Fitting a nanobody to holo-[acyl-carrier-protein] synthase

This site on holo-[acyl-carrier-protein] synthase posed a problem of mixed chemistry. Leucines and phenylalanines offered greasy surface to bury, but they lay among arginines, a lysine and acidic side chains, which are costly to take out of water without a polar partner. A nanobody (VHH) had to accommodate both with its three binding loops, CDR1, CDR2 and CDR3.

The target sequence: MSVGIGLDLLDIDRLERALERRPHLAGRLFTDGEQAYAARRARPGQHLAARFCAKEAVTKALALDVFRPLEIEVRGGGSAEVGIMLSGEAARIAAERHLDVRVSLTHTPTTAGAVAIAHEVPAG

The starting nanobody: QVQLQESGGGLVQAGGSLRLSCTTSGFTDIIFAVSWFRQAPGEEREFVGAIIVLSDNTYYADSVKGRFTISRDNAKNTFYLQMNSLKTEDTAVYYCAASTDPNINPRRPGSYDYWGQGTQVTVSS

Co-folded model of the target and the binder:
Amino acid sequence: MSVGIGLDLLDIDRLERALERRPHLAGRLFTDGEQAYAARRARPGQHLAARFCAKEAVTKALALDVFRPLEIEVRGGGSAEVGIMLSGEAARIAAERHLDVRVSLTHTPTTAGAVAIAHEVPAG
Amino acid sequence: QVQLQESGGGLVQAGGSLRLSCTTSGFTDIIFAVSWFRQAPGEEREFVGAIIVLSDNTYYADSVKGRFTISRDNAKNTFYLQMNSLKTEDTAVYYCAASTDPNINPRRPGSYDYWGQGTQVTVSS
């Protein structure tokens, strides 16, 4: 059956300014693992922006009605393979529809982006 | 202290255009989404369109796709609804709404904590 696709772009400065102005925002958008990963990088906001794009892209690819950023965790990065861990309602919906998700993340000095593909996996 | 203020409503002939504005003030938390809803007399409030503020991704009801466009001006803390090719069926009170909650269904009124007072749009034939 058909697959879903999602794409998202975000100005890195826009996210960085939002995080600076709202001390608790990062915890509302990103898991502890995502925040820890970004904190080890030279420009944490760049990596968080790419992860936000991934969450939006996955939401689009799975055709979810609700944006649930903490239920869509980006795992990996750098030289490690990048993947998505779904939890909660997002995971339940993906499992019910027999869907798996793959992502690719990228950035320039000013813009972060991500693409997501949702595809059917064999039942059982 | 938090306020949303709509403007730009009025009377317009079918086929015409209007631009509604929604000016935001007093927010201490980040706005995650702004949307437009409309309500005709005796009807339920109907989703028109929404923008996810951080990404600028927009969503539209099927009835307005291709005719309405949401945009914003960060310098003015203002969101716009550009309405083109207006039809008599577009006659309604239009409301802007905002949410600071990242868990949002942009199409549902219950997702929004802050609402404007509404502005009347009347489309005559």
């Amino acid at each position: 059956m058909s697959v879903g696709i999602g794409l998202d772009l975000l100005d890195i400065d826009r996210l960085e300014r939002a995080l600076e102005r709202r001390p608790h925002l990062a915890g509302r958008l990103f898991t502890d693992g995502e925040q820890a990963y970004a904190a080890r990088r030279a420009r944490p906001g760049q990596h968080l922006a790419a992860r936000f794009c991934a969450k939006e892209a996955v939401t689009k690819a799975l055709a979810l009605d609700v944006f649930r950023p903490l239920e869509i965790e980006v795992r990996g990065g750098g030289s490690a393979e990048v993947g998505i861990m779904l939890s909660g309602e997002a995971a339940r919906i993906a499992a019910e529809r027999h869907l798996d998700v793959r992502v690719s993340l990228t950035h320039t000095p000013t813009t972060a982006g991500a693409v997501a593909i949702a595809h059917e996996v064999p039942a059982g | 202290q938090v306020q949303l203020q709509e403007s730009g409503g009025g009377l317009v002939q079918a086929g015409g255009s209007l631009r509604l504005s929604c000016t935001t003030s007093g927010f201490t938390d980040i706005i995650f989404a702004v949307s437009w809803f409309r309500q005709a007399p005796g009807e339920e409030r109907e989703f028109v369109g929404a923008i996810i503020v951080l990404s600028d991704n927009t969503y539209y009801a099927d009835s307005v796709k291709g005719r309405f466009t949401i945009s914003r001006d960060n310098a003015k803390n203002t969101f716009y609804l550009q309405m083109n090719s207006l039809k008599t069926e577009d006659t309604a009170v239009y409301y802007c709404a905002a949410s600071t909650d990242p868990n949002i269904n942009p199409r549902r009124p219950g997702s929004y904590d802050y609402w404007g007072q509404g502005t009347q749009v009347t489309v005559s034939s």

Every structure here, and every gain, loss or tie, was computed rather than measured. Each variant was built on and compared with the parent, meaning the best design up to that point. Numbering runs sequentially along each chain and follows no antibody scheme.

Variant 1. N103V replaced a CDR3 asparagine that grazed the target's Arg68 and Pro69. The predicted interaction became far stronger, and this variant became the parent. Val103 lay lightly along the target loop from Val66 to Pro69. Such slight contact hardly explained the gain, though a compact, branched, nonpolar residue may have steadied CDR3 while being easier to take out of water.

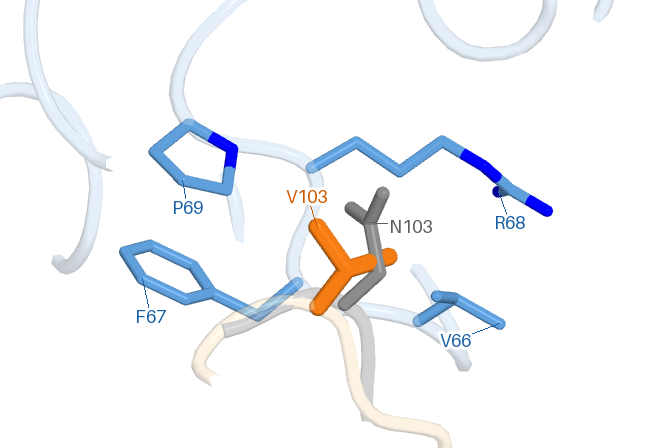
N103V, with the old side chain in gray, the new one in orange and the target's Val66, Phe67, Arg68 and Pro69 in blue. The close-ups each come from a single predicted structure, whose polar contacts are dashed; some don't hold up in repeat predictions, and the text doesn't count them.

Variant 2. P106N exchanged a CDR3 proline that only brushed the target's Asp65. It was predicted to be highly detrimental to binding. Asn106 made the same faint contact, but the binder's Ile104 lost its backbone hydrogen bond to target Phe67, and binder Asn105 stopped resting against Asp65. New contacts in CDR1 and around CDR2 did not compensate. The rigid proline had probably held its neighbors in position.

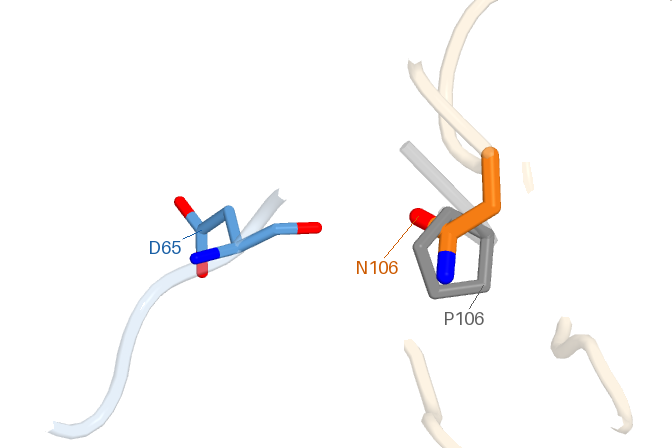
P106N beside the target's Asp65.

Variant 3. D29S and I52A came together: in CDR1, Asp29 formed a salt bridge with the target's Arg22, while in CDR2, Ile52 just reached the target's Glu56. The pair sharply reduced predicted affinity. Ser29 found no lasting partner, and Ala52 stayed marginally in touch with Glu56. Hydrogen bonds from binder Asn57 to Glu56 and from binder Ile104 to target Phe67 also disappeared. Either the missing charge or weaker support within CDR2 could have been responsible.

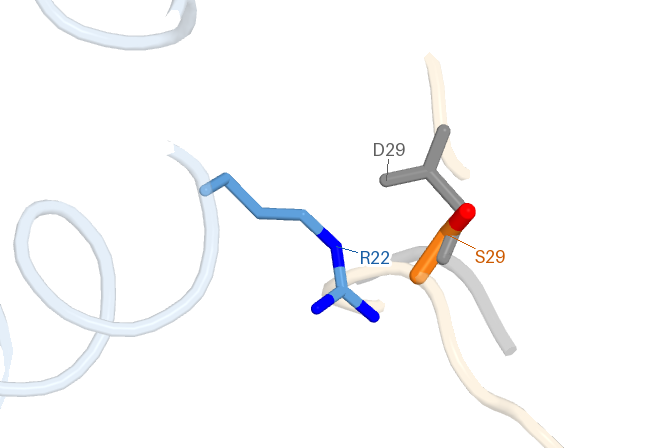
D29S beside the target's Arg22.

Variant 4. V53D put an acid in place of a CDR2 valine that skimmed the target's Arg14. The modelled interaction kept about the strength of the parent, which was retained. Asp53 made a salt bridge and a backbone hydrogen bond with Arg14, but the binder's Asp56 lost its own bridge to that arginine. One ion pair had apparently been traded for another.

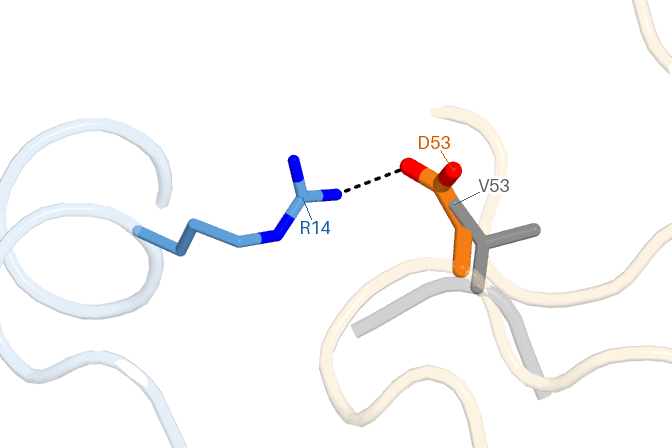
V53D next to the target's Arg14.

Variant 5. I30W enlarged a CDR1 residue that sat against the target's Ala18 and Arg22. It was predicted to benefit binding and was carried forward. Trp30 kept those contacts and reached target Leu25, while binder Leu54 gained contact with target Leu15 and binder Asn105 left target Val66. The broad indole ring likely covered more of the nonpolar surface around the arginine.

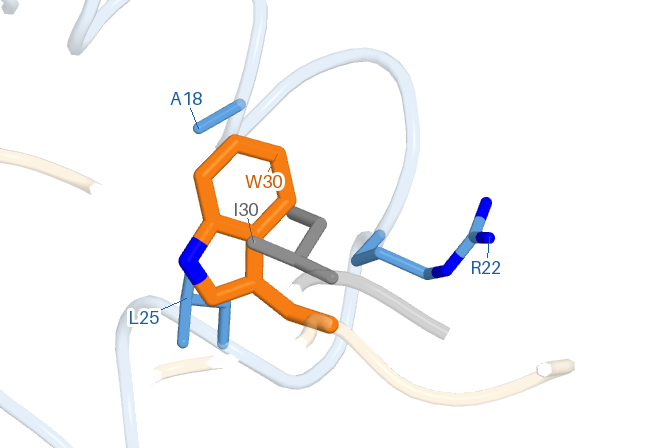
I30W with the target's Ala18, Arg22 and Leu25.

Variant 6. I104V shortened a CDR3 residue whose backbone was hydrogen-bonded to that of the target's Phe67. The substitution reduced computed affinity. Val104 kept the bond, and binder Asn105 even regained target Val66, so the contacts did not account for the decline.

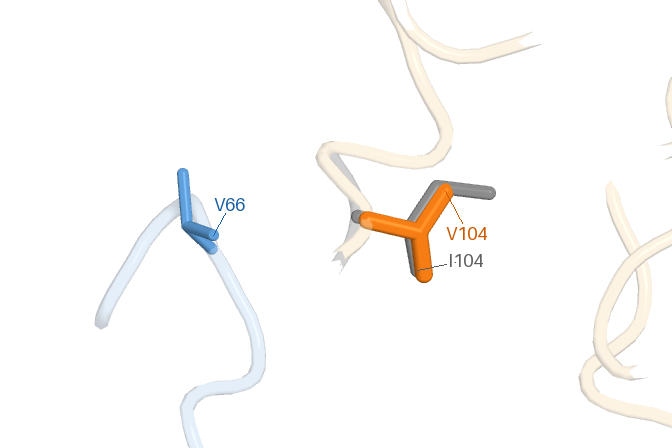
I104V near the target's Val66.

Variant 7. S55Y replaced a small CDR2 serine that hydrogen-bonded to the target's Glu56. The predicted interaction was far weaker than the parent's. Tyr55 still bonded to Glu56 and pressed against it and the target's Asp8, Leu10 and Phe52, but binder Asn57 lost its hydrogen bonds to target Glu56 and Lys60. The ring probably crowded a closely fitted polar patch.

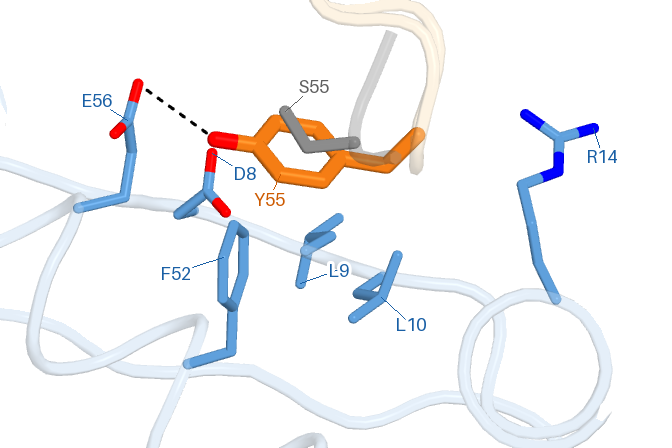
S55Y among the target's Asp8, Leu10, Phe52 and Glu56.

Variant 8. F32Y added a hydroxyl to a CDR1 ring nestled against the target's Phe52 and Phe67. It was predicted to harm binding severely. Tyr32 kept Phe67 but lost Phe52, and several backbone hydrogen bonds changed, including the loss of the one from binder Ile104 to Phe67. This greasy patch likely offered the hydroxyl neither room nor a partner.

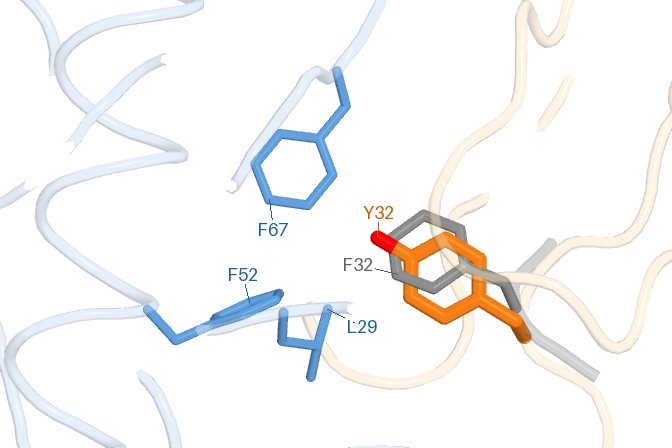
F32Y with the target's Leu29, Phe52 and Phe67.

Variant 9. R108K swapped one positive side chain for another at a CDR3 position with no persistent target contact. The substitution was essentially neutral for predicted affinity, and the parent stayed. Lys108 also remained clear of the target, which probably explained why it mattered so little.

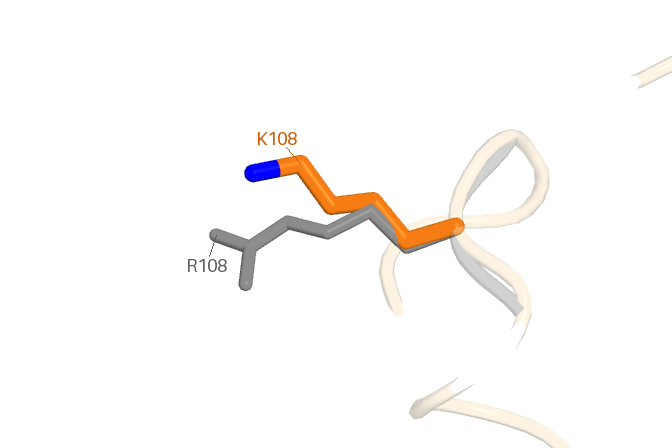
R108K, with no target residue near enough to be drawn.

Variant 10. F27Y and P102G changed a CDR1 phenylalanine that grazed the target's Arg22 and a CDR3 proline seated on the target's Arg28 and Leu29. The modelled interaction lost a great deal of strength. Tyr27 had no stable contact, and Gly102 only skimmed target Arg22, Leu25 and Arg28. The nanobody shifted, and its Trp30 came off target Ala18 and Leu25. Glycine's flexibility and lack of a side chain offered a plausible cause, but neither substitution was tested alone.

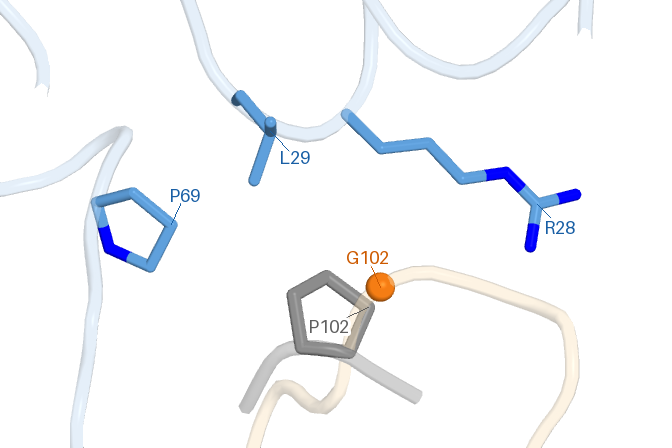
P102G with the target's Arg28, Leu29 and Pro69.

Variant 11. T28F and P102T changed a CDR1 threonine with a backbone hydrogen bond to the target's Arg22, and the same proline on target Arg28 and Leu29. Together they were predicted to benefit binding, and both entered the parent. Thr102 preserved the proline's contacts, whereas Phe28 had no regular target partner. The binder's Asp29 now leaned on target Arg21, and its Trp30 left target Ala18 and Leu25 for Pro23, adding a backbone hydrogen bond to Arg22. This resettling of CDR1 may have helped, though the credit could not be divided between the substitutions.

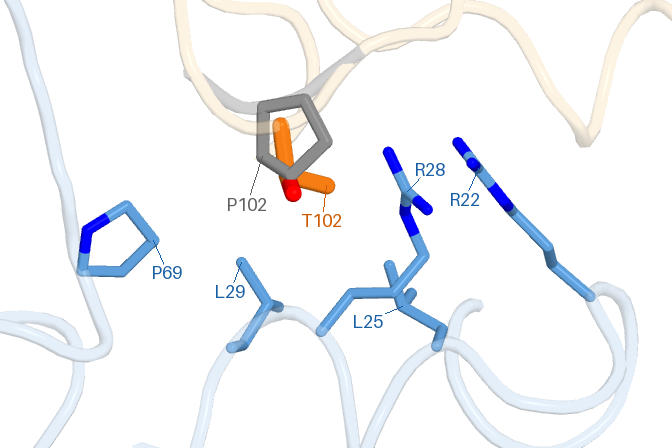
P102T with the target's Arg22, Leu25, Arg28, Leu29 and Pro69.

Variant 12. W30D and V103M replaced the tryptophan lying on the target's Arg22 and Pro23 and the valine brushing the target loop from Val66 to Pro69. The pair greatly reduced predicted affinity. Asp30 kept the contact and backbone hydrogen bond with Arg22 but lost Pro23, while Met103 settled against target Arg68. Lost aromatic surface, an overlong side chain at 103, or both could have been the cause.

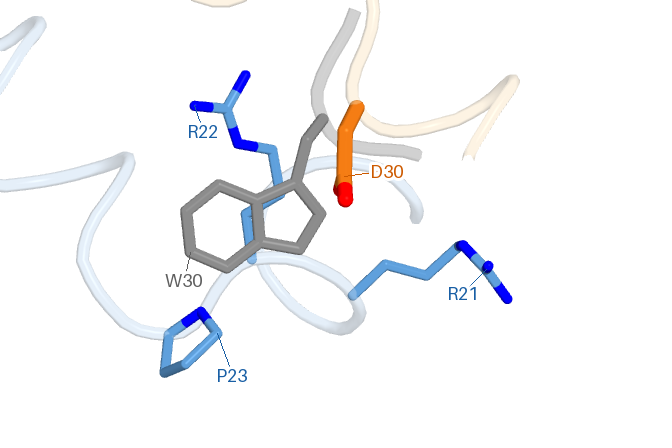
W30D beside the target's Arg21, Arg22 and Pro23.

Variant 13. V103W changed that lightly touching valine on its own. The computed interaction fell far below the parent's in strength. Trp103 spread across the target's Arg68, Pro69 and Glu71, but binder Trp30 lost target Pro23, and binder Phe32 lost target Phe52. Making room for the large ring seemed to spoil the fit elsewhere.

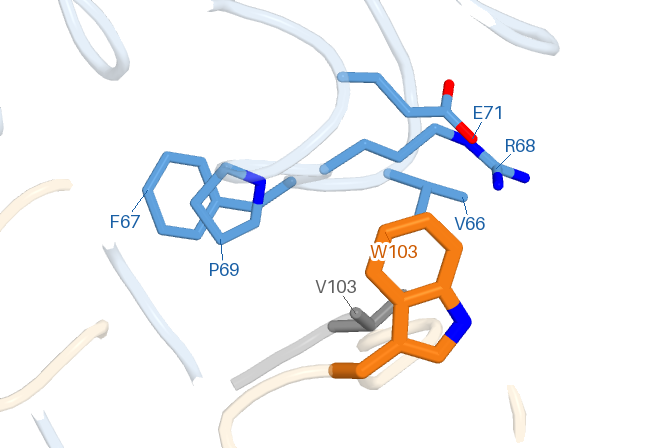
V103W with the target's Val66, Phe67, Arg68, Pro69 and Glu71.

Variant 14. V103D placed a negative charge where the valine skirted the target's Arg68 and its neighbors. It was predicted to be strongly detrimental to binding. Asp103 formed a salt bridge with Arg68, yet the binder's Trp30 and Phe32 again lost target Pro23 and Phe52, and its Asn105 left target Asp65. As with the original asparagine, a polar group here may have cost more to take out of water than its contacts repaid.

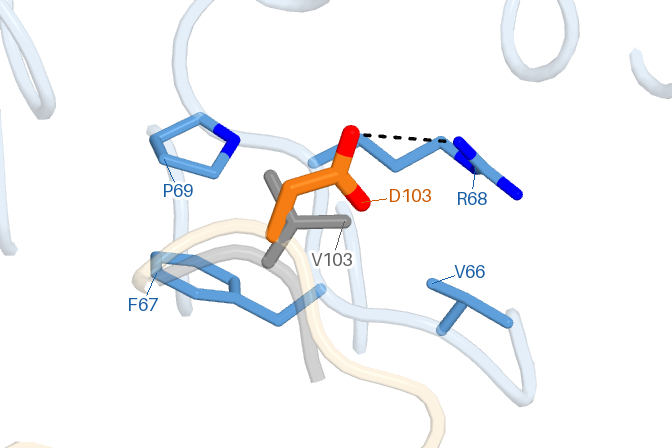
V103D with the target's Val66, Phe67, Arg68 and Pro69.

Variant 15. S55L put a nonpolar side chain in place of the serine bonded to the target's Glu56. The substitution steeply lowered expected affinity. Leu55 lay against target Leu10, Phe52 and Glu56 but lacked the hydrogen bond, and a new one from binder Tyr59 to Glu56 did not rescue it. Since tyrosine had kept a bond and also fared badly, bulk was the likelier shared problem.

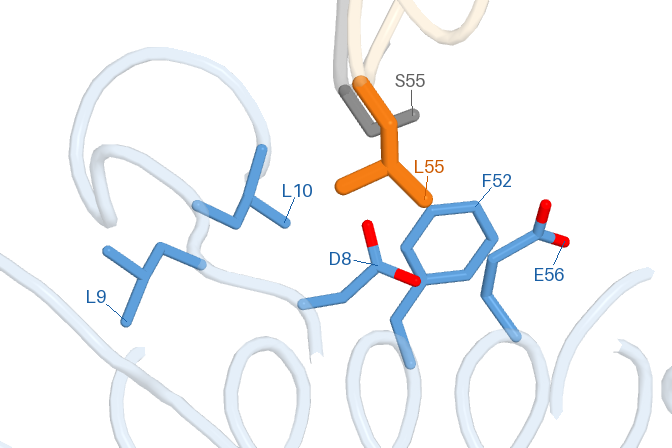
S55L among the target's Asp8, Leu10, Phe52 and Glu56.

Variant 16. I104W and N105K altered adjacent CDR3 residues: Ile104, paired backbone to backbone with the target's Phe67, and Asn105, resting on the target's Asp65 and Val66. The predicted interaction was much weaker than the parent's. Trp104 kept the backbone bond and added packing against Phe67, while Lys105 held only Val66. In CDR1, Asp29 stopped leaning on target Arg21, and Trp30 regained target Leu25 but lost Pro23 and its bond to Arg22. One or both larger residues may have disturbed how the nanobody sat.

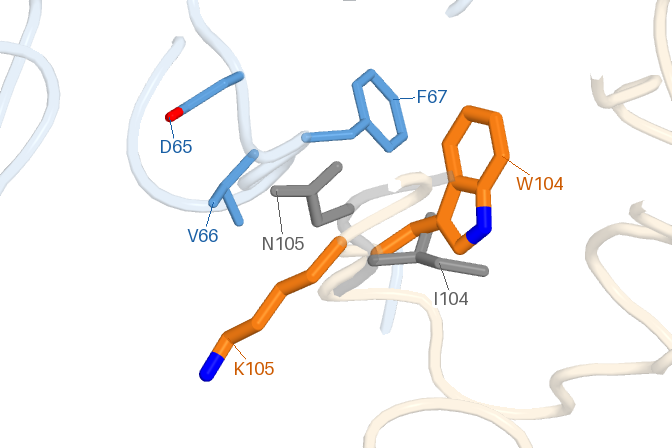
I104W and N105K with the target's Asp65, Val66 and Phe67.

The best design overall was variant 11, which carried T28F, I30W, P102T and N103V. It was predicted to bind far better than the starting nanobody, and its interface was modelled with confidence.

Its sequence: QVQLQESGGGLVQAGGSLRLSCTTSGFFDWIFAVSWFRQAPGEEREFVGAIIVLSDNTYYADSVKGRFTISRDNAKNTFYLQMNSLKTEDTAVYYCAASTDTVINPRRPGSYDYWGQGTQVTVSS

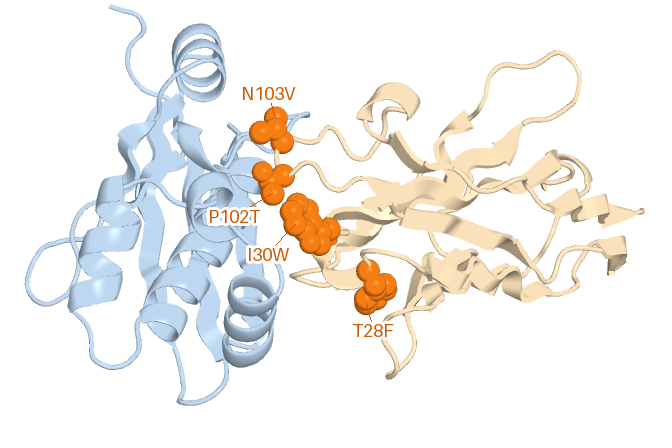
The whole final complex, with the target in pale blue, the nanobody in pale orange and the side chains that differ from the start as orange spheres.

The predictions favored a binder that matched each patch of this target in size as well as chemistry. In CDR1, that meant an acidic Asp29 near the target's Arg21 and Arg22, a broad aromatic Trp30 on target Arg22 and Pro23, and a hydroxyl-free Phe32 against target Leu29, Phe52 and Phe67. In CDR2, Leu54 covered the target's Leu10, Leu15 and Phe52, while an acid, Asp56, paired with target Arg14. The binder's small Ser55 bonded to target Glu56, and its Asn57 to target Asp8, Glu56 and Lys60.

In CDR3, the favored designs had threonine or proline at 102 against the target's Arg28 and Leu29, and a compact, nonpolar valine at 103. The binder's Ile104 and Asn105 followed the target loop from Asp65 to Phe67, probably braced by its Pro106. The predictions argued against bulk at binder position 55, a hydroxyl at 32, large or polar residues at 103, shortening Ile104 and giving up Pro106. Extra packing or a new salt bridge was no guarantee of stronger predicted binding, since it often came at the expense of contacts elsewhere.